# Changing a nanobody against Hfq

The target is the RNA-binding protein Hfq from unclassified Acidobacteriota.

Target sequence: MNEARPKNPNERPAEAVQDDFLNRLRREQTPVTVLLTDGSRLAGRVKSFDRFSILLESQGQEQLLFKHAIASIAPSPTKAT

Starting nanobody, numbered sequentially: QVQLQESGGGLVQAGGSLRLSCAASGSLYSISAGGWYRQAPGKQRELVAAIVFTGATYYANSVKGRFTISRDNAANTVYLQMNSLKPEDTAVYYCNVEDRRDPEYREDYWGQGTQVTVSS

Predicted starting complex, target first:
């Protein structure tokens, strides 16, 4: 499963889709809004992540978020919007 | 190829302690994140503890204050110290390690599982 994956994109597990999304956010430095399971919201850019966590950066300050505390993460409007 | 060797499980009386080890061998570059999961018969696998690339730790509520995860990157090993064990901790425990040398490419590995049985 692990080292041999993924050989067929149609067989990719849900974590592979999540990795693709997070990698794109990190690579493009997309501003994101993170909704935590307690209802609070955080804004920033994905600096790095691993299987269990996301490192969010805002104005030079880093904040480590455990994925289990995240309800959602999505691009924020960043322009004239 | 990377292999994970889990050890330290077994039978223990309630209130006792066990220390699980998950040693990686083979072509592992480095452990960036590690975790321990458990699965009791007929239940879904649950994340028990994790240590992330910064060294920060996460624990499921059911084990906070009793379990401690740690990592020794020089030995490519992740540990789970389990204290004050309860019968409900009985499960097969699986380690997971992530080898992340490339931010765009993630490799993770799973152990075969080690049985922990806590008798009342």
């Amino acid at each position: 499963m692990n080292e041999a994956r993924p050989k067929n994109p149609n067989e990719r597990p849900a974590e592979a889709v999540q990795d693709d999304f997070l990698n794109r956010l990190r690579r493009e430095q997309t501003p994101v809004t993170v909704l935590l399971t307690d209802g609070s919201r955080l804004a920033g850019r994905v600096k790095s992540f691993d299987r269990f966590s996301i490192l969010l950066e805002s104005q030079g300050q880093e904040q480590l978020l455990f994925k289990h505390a995240i309800a959602s993460i999505a691009p924020s409007p960043t322009k004239a919007t | 190829q990377v292999q994970l060797q889990e050890s330290g499980g077994g039978l223990v009386q309630a209130g006792g302690s066990l220390r699980l080890s998950c040693a990686a061998s083979g072509s592992l570059y480095s452990i960036s994140a590690g975790g321990w999961y458990r699965q009791a018969p007929g239940k879904q696998r649950e994340l028990v503890a994790a240590i992330v690339f910064t060294g920060a730790t996460y624990y499921a509520n059911s084990v906070k204050g009793r379990f401690t995860i740690s990592r020794d990157n020089a030995a490519n090993t992740v540990y789970l110290q389990m204290n004050s064990l309860k019968p409900e901790d009985t499960a097969v425990y699986y380690c997971n390690v992530e080898d992340r040398r490339d931010p765009e490419y993630r490799e993770d590995y799973w152990g075969q599982g080690t049985q922990v049985t806590v008798s009342s």

All structures and outcomes here come from computation, not from measurement.

## Y to H at position 58, E to Y at position 104

The binder's Y58 rests against target F66 and H68, while its E104 touches target N23 and forms salt bridges with R26 and R27. Is replacing them with H and Y neutral for binding?

No, it is predicted to be detrimental, so the starting design remains the baseline. The variant has no reliable pose. Losing the negative charge or shrinking the ring at position 58 could be responsible.

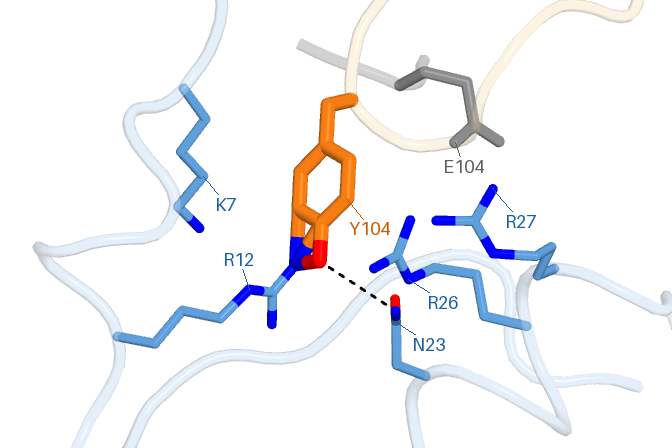
E to Y at position 104 near target N23, R26 and R27, with the old side chain gray, the new one orange and target residues blue. Here and below, any dashes link polar atoms that lie close in one sampled model; a bond that most other predictions lack is treated as absent in the text.

## Y to H at position 58, E to D at position 104

This trial again replaces Y58, beside target F66 and H68, but keeps an acid facing target R26 and R27. Does this pair damage binding?

It does; predicted binding suffers, and the placement is uncertain. Preserving the charge is not enough, which casts suspicion on the shared H58 without isolating it.

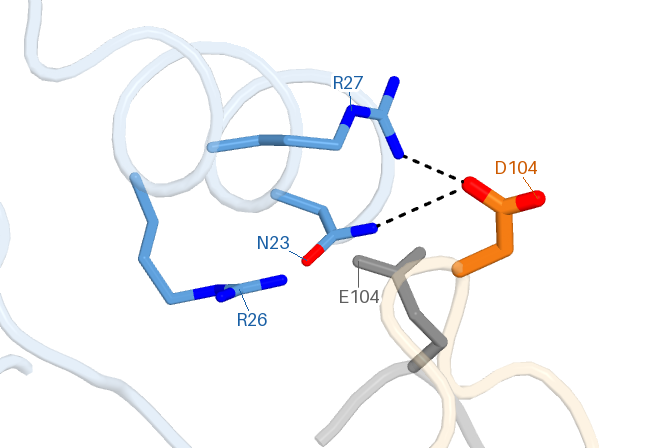
E to D at position 104, with target N23, R26 and R27.

## Y to H at position 58, E to D at position 104, R to S at position 106

The binder's R106 forms a salt bridge with target D19 but lies near the like charge of target R51. How would binding shift with serine here, alongside the previous pair?

It would likely weaken. No dependable pose is predicted, and any relief from repulsion apparently fails to offset the combination's costs.

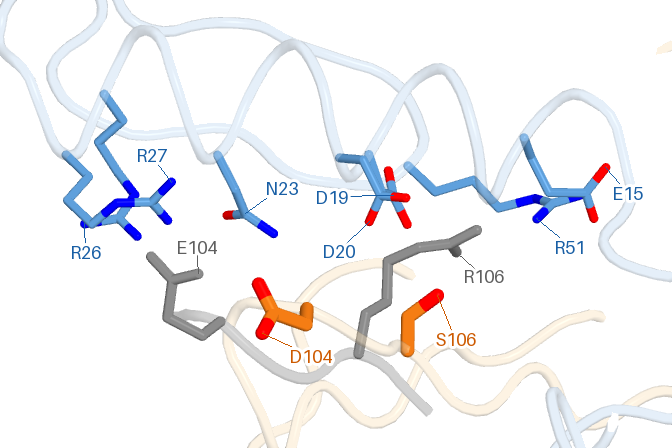
E to D at position 104 and R to S at position 106, overlaid on the baseline pose near target D19, R26, R27 and R51.

## V to L at position 52, F to Y at position 53

In CDR2, V52 touches target D50, F52, S53, L64 and F66. Its neighbour F53 lies against target S48, F49, D50, L55 and L64. Leucine and tyrosine here: keep or toss?

Toss; predicted binding worsens. No clear pose emerges, but both side chains grow, and this partly hydrophobic patch may not accommodate the bulk or the hydroxyl.

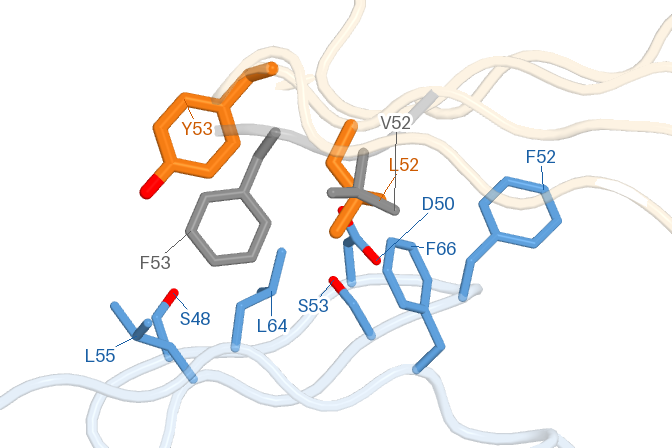
V to L at position 52 and F to Y at position 53, overlaid on the baseline pose near target D50, L55, L64 and F66.

## Y to N at position 109

Y109, in CDR3, makes no consistent contact with the target. Is asparagine a neutral change?

No, it is modelled as detrimental, with no trustworthy pose. The contacts do not explain this; perhaps the ring supports the binder's own loop.

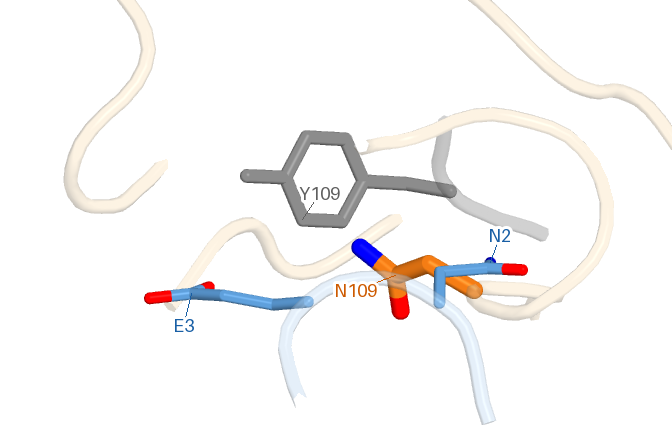
Y to N at position 109, overlaid on the baseline pose with target N2 and E3.

## G to A at position 34

G34, in CDR1, only grazes target F52. Does adding a methyl group damage binding?

It doesn't; predicted binding improves, and A34 joins the baseline. Alanine also just brushes target F52, and the binder's V52 loses contact with target D50. Since contacts do not account for the gain, a plausible cause is that alanine steadies a backbone that glycine leaves flexible.

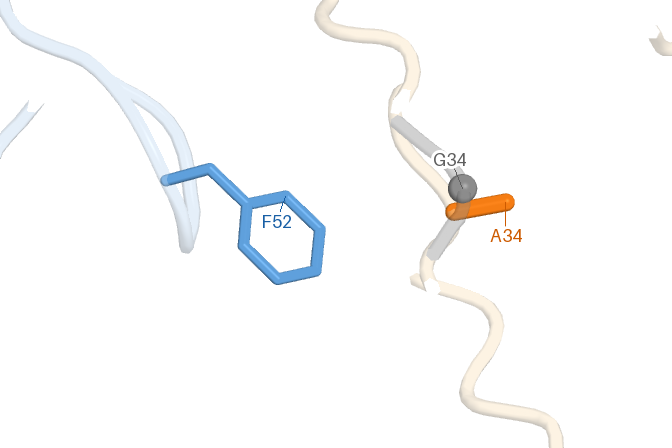
G to A at position 34, with target F52.

## A to P at position 50, E to D at position 104, D to L at position 108

The binder's A50 touches target F52. Its E104 pairs with target R26 and R27, and its D108 pairs with target R51 near the negative E15. How would binding shift with these changes?

It would probably not shift, by prediction, so the baseline stays. P50 still meets target F52, D104 keeps the salt bridges, and L108 leans on target R51. Nonpolar contact and reduced repulsion may compensate for the salt bridge lost at position 108.

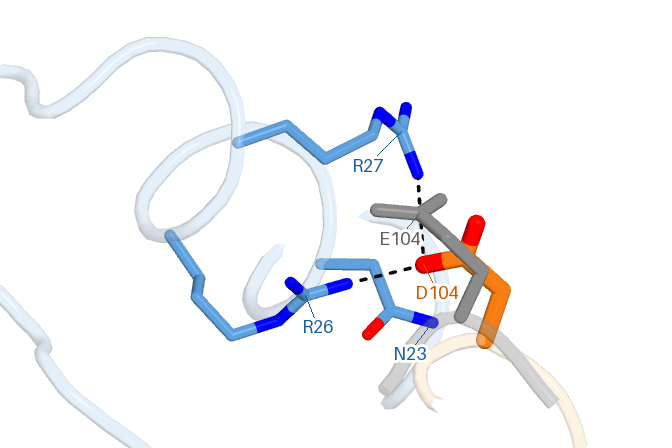
E to D at position 104, beside target N23, R26 and R27.

## F to Y at position 53, E to D at position 104

The binder's F53 sits against target S48, F49, D50 and L55, while its E104 engages target N23, R26 and R27. An added hydroxyl and a shorter acid: keep or toss?

Toss; predicted binding worsens sharply, with no settled pose. Tyrosine is the likelier cause, since D104 is tolerated in the preceding combination, but this trial cannot separate them.

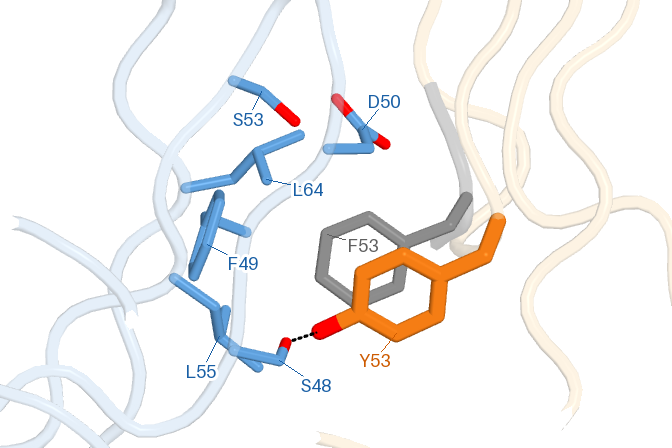
F to Y at position 53, with target S48, F49, D50 and L55.

## R to S at position 100

R100, in CDR3, makes only glancing contact with target F49 in the baseline. Is serine neutral here?

No, it is computed to be detrimental. S100 has no lasting target contact. The binder's R106 gives up its salt bridge with target D19 and bonds to the target's F49 backbone, while binder V52 and E98 gain contacts. R100 may therefore help organize the loop.

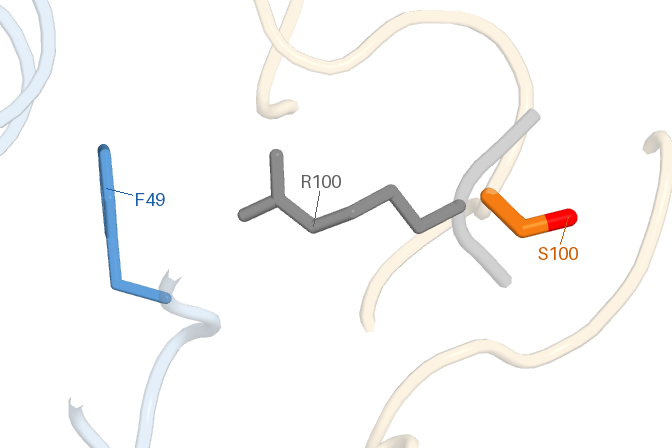
R to S at position 100, with target F49.

## F to Y at position 53

Now the binder's F53, against target S48, F49, D50 and L55, changes alone. Does tyrosine damage binding?

It does; predicted binding suffers, and the pose is unresolved. This isolates the hydroxyl, which may crowd the patch or become buried without a hydrogen-bond partner. The drop is smaller than with D104 included, so that change may add a cost in this setting.

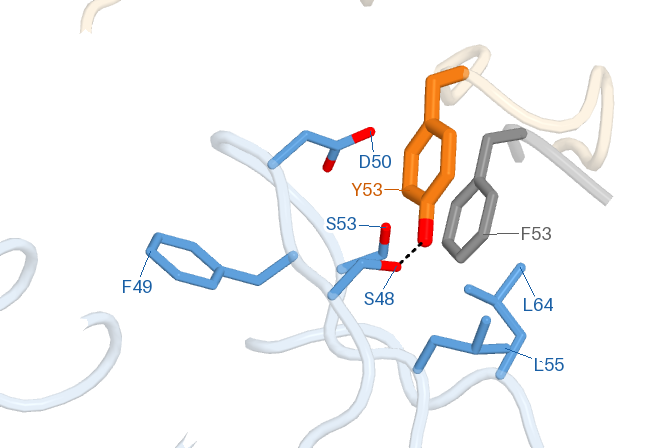
F to Y at position 53, beside target F49, D50, L55 and L64.

## Y to F at position 58, E to D at position 104, R to D at position 106

The binder's Y58 meets target F66 and H68, and its E104 pairs with target R26 and R27. Its R106 pairs with target D19 and touches R51. How would binding shift with these replacements?

It is predicted to weaken greatly, leaving no reliable pose. D106 may repel target D19, and the missing hydroxyl at position 58 may also matter.

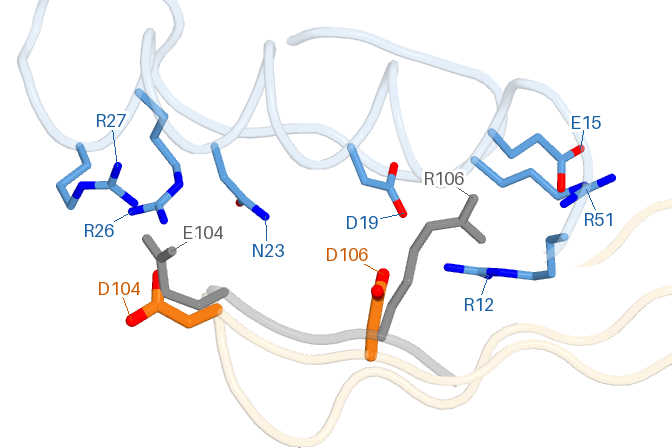
E to D at position 104 and R to D at position 106, overlaid on the baseline pose near target D19, R26, R27 and R51.

## A to E at position 34, E to K at position 98, P to D at position 103

The binder's A34 skims target F52, and its P103 skims target N23 and R26. Its E98 bonds to the target's R51 backbone while lying against the like-charged D50. These new charges: keep or toss?

Toss; modelled binding is far worse, with no clear placement. Lysine might seem suited to target D50, but losing the hydrogen bond, burying a charge at position 34 or loosening the loop could each outweigh that attraction.

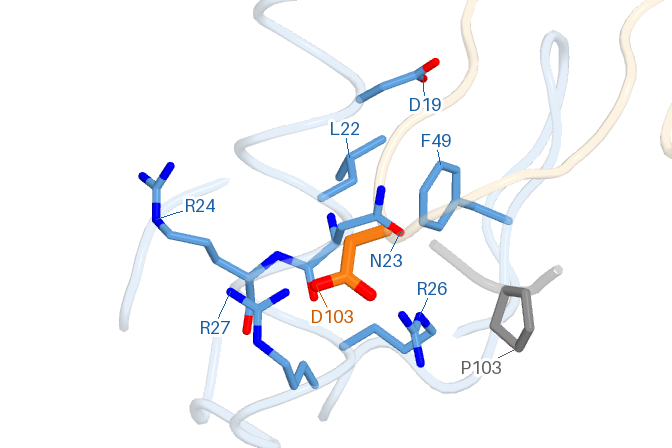
P to D at position 103, overlaid on the baseline pose near target N23, R26 and R27.

## V to S at position 52, E to D at position 104

The binder's V52 contacts target F52, S53 and F66, and its E104 engages target N23, R26 and R27. Is moving to smaller side chains neutral?

No, it is predicted to be beneficial, and both changes join A34 in the baseline. S52 retains only the contact with target F66, which the binder's A56 now also reaches. D104 keeps the salt bridges but leaves target N23. Serine may let CDR2 settle differently, though neither change earns the credit alone.

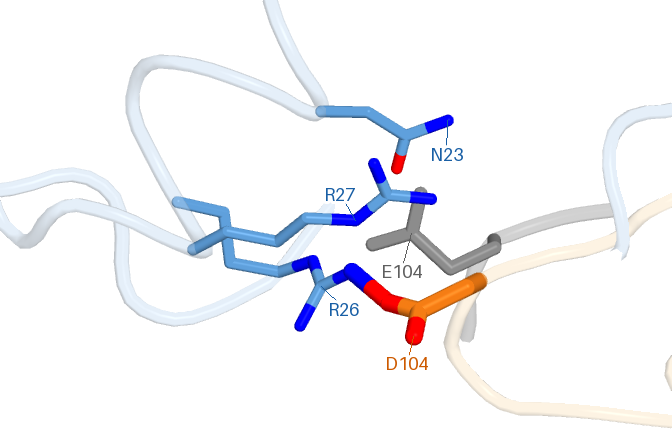
E to D at position 104, near target N23, R26 and R27.

## T to W at position 54

T54, in CDR2, scarcely reaches target L64. Does a bulky tryptophan damage binding?

It does; computed binding suffers. W54 spreads over target S48, F49, D50, L55 and L64, but the binder's F53 loses its hold on S48, F49 and L55. The new ring seems to displace its neighbour from a patch already well filled.

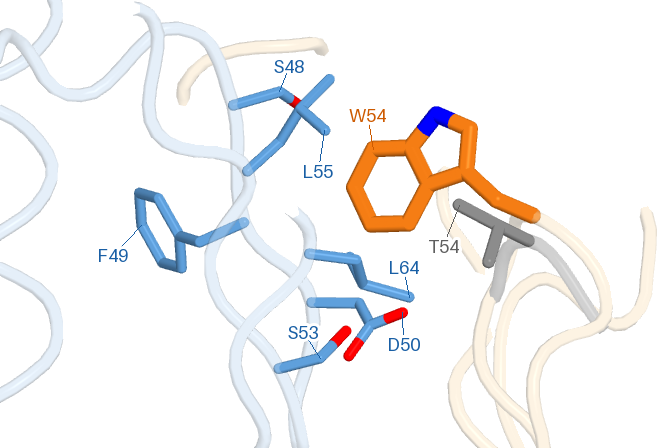
T to W at position 54, with target S48, F49, D50, L55 and L64.

## Y to T at position 105

Y105, in CDR3, rests on target R5. How would binding shift with threonine?

It is expected to stay about the same, and the baseline keeps Y105. T105 makes no persistent target contact, suggesting that touching the target's possibly flexible N-terminal stretch contributes little.

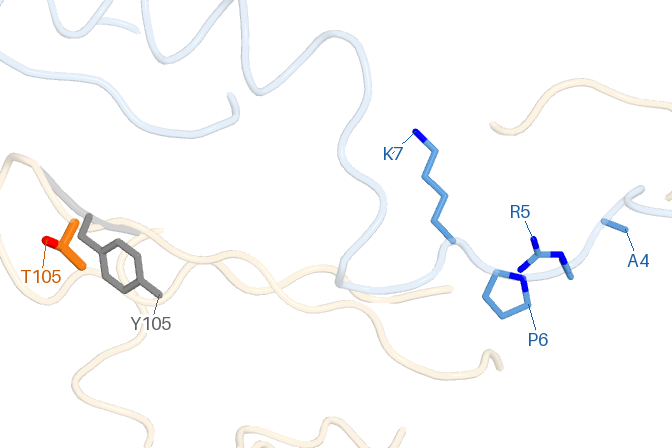
Y to T at position 105, with target A4, R5, P6 and K7.

## A to P at position 50, R to S at position 106, D to L at position 108

The binder's A50 touches target F52, its R106 now bonds to the target's F49 backbone, and its D108 forms a salt bridge with target R51. Proline, serine and leucine: keep or toss?

Keep; predicted binding improves greatly, and all three enter the baseline. The pose shifts, with P50 still against target F52. S106 and L108 form backbone-to-backbone hydrogen bonds with target V17 and E15 respectively, and L108 nestles against target E15, V17 and R51. Elsewhere, binder D104 regains its bond to target N23, while binder Y37, L47 and S52 shed some contacts.

CDR3 appears to pair with a target strand, with leucine adding nonpolar contact. P50 and L108 bring no gain in their earlier combination, which hints that S106 matters, but the baseline also differs.

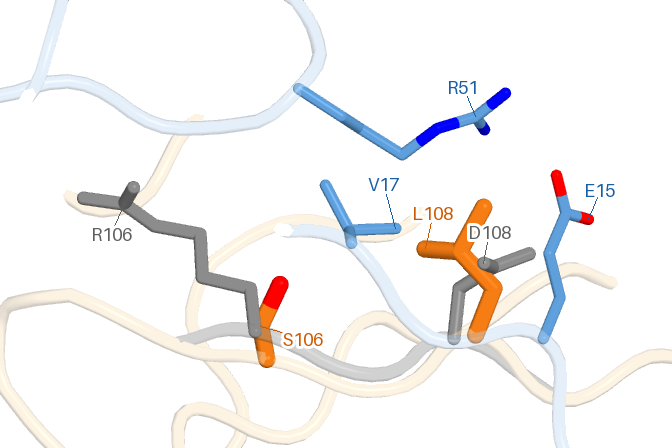
D to L at position 108 and R to S at position 106, with the old binder overlaid on the new pose near target E15, V17 and R51.

## The resulting design and what Hfq favors

The best design carries A34, P50, S52, D104, S106 and L108. It has a confidently modelled interface and is predicted to bind far better than the start.

Final sequence: QVQLQESGGGLVQAGGSLRLSCAASGSLYSISAAGWYRQAPGKQRELVAPISFTGATYYANSVKGRFTISRDNAANTVYLQMNSLKPEDTAVYYCNVEDRRDPDYSELYWGQGTQVTVSS

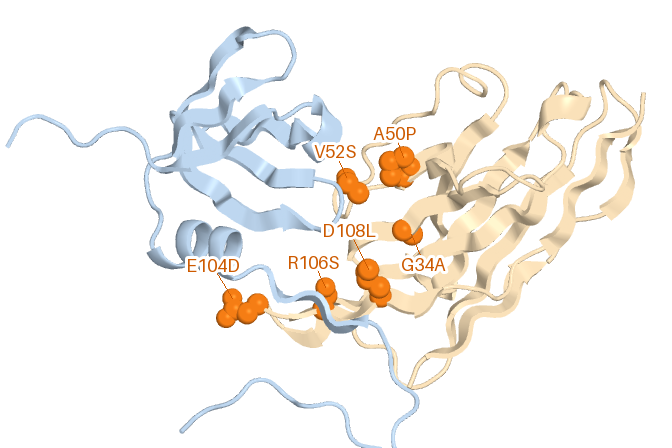
The whole final complex, with the target pale blue, the binder pale orange and side chains that differ from the start as orange spheres.

The predictions favor aromatic CDR2 residues on the target's hydrophobic surface: binder F53 against target F49, L55 and L64, and binder Y58 against target F66 and H68. Binder A33, L47 and P50 meet target F52, and small residues suit positions 34 and 52 nearby. Binder Y37, N96 and E98 supply hydrogen bonds to target R51.

Further along CDR3, they favor arginine at position 100, an acid at 104 facing target R26 and R27, and S106 with L108 along the target strand from E15 to V17. Binder Y109, which ends up against target A14, is worth retaining.

They disfavor tyrosine at position 53, tryptophan at 54, serine at 100 and asparagine at 109, each tested alone. Replacing Y58, adding a charge at 34 or 103, and reversing one at 98 or 106 also look risky, though that evidence comes only from combined changes.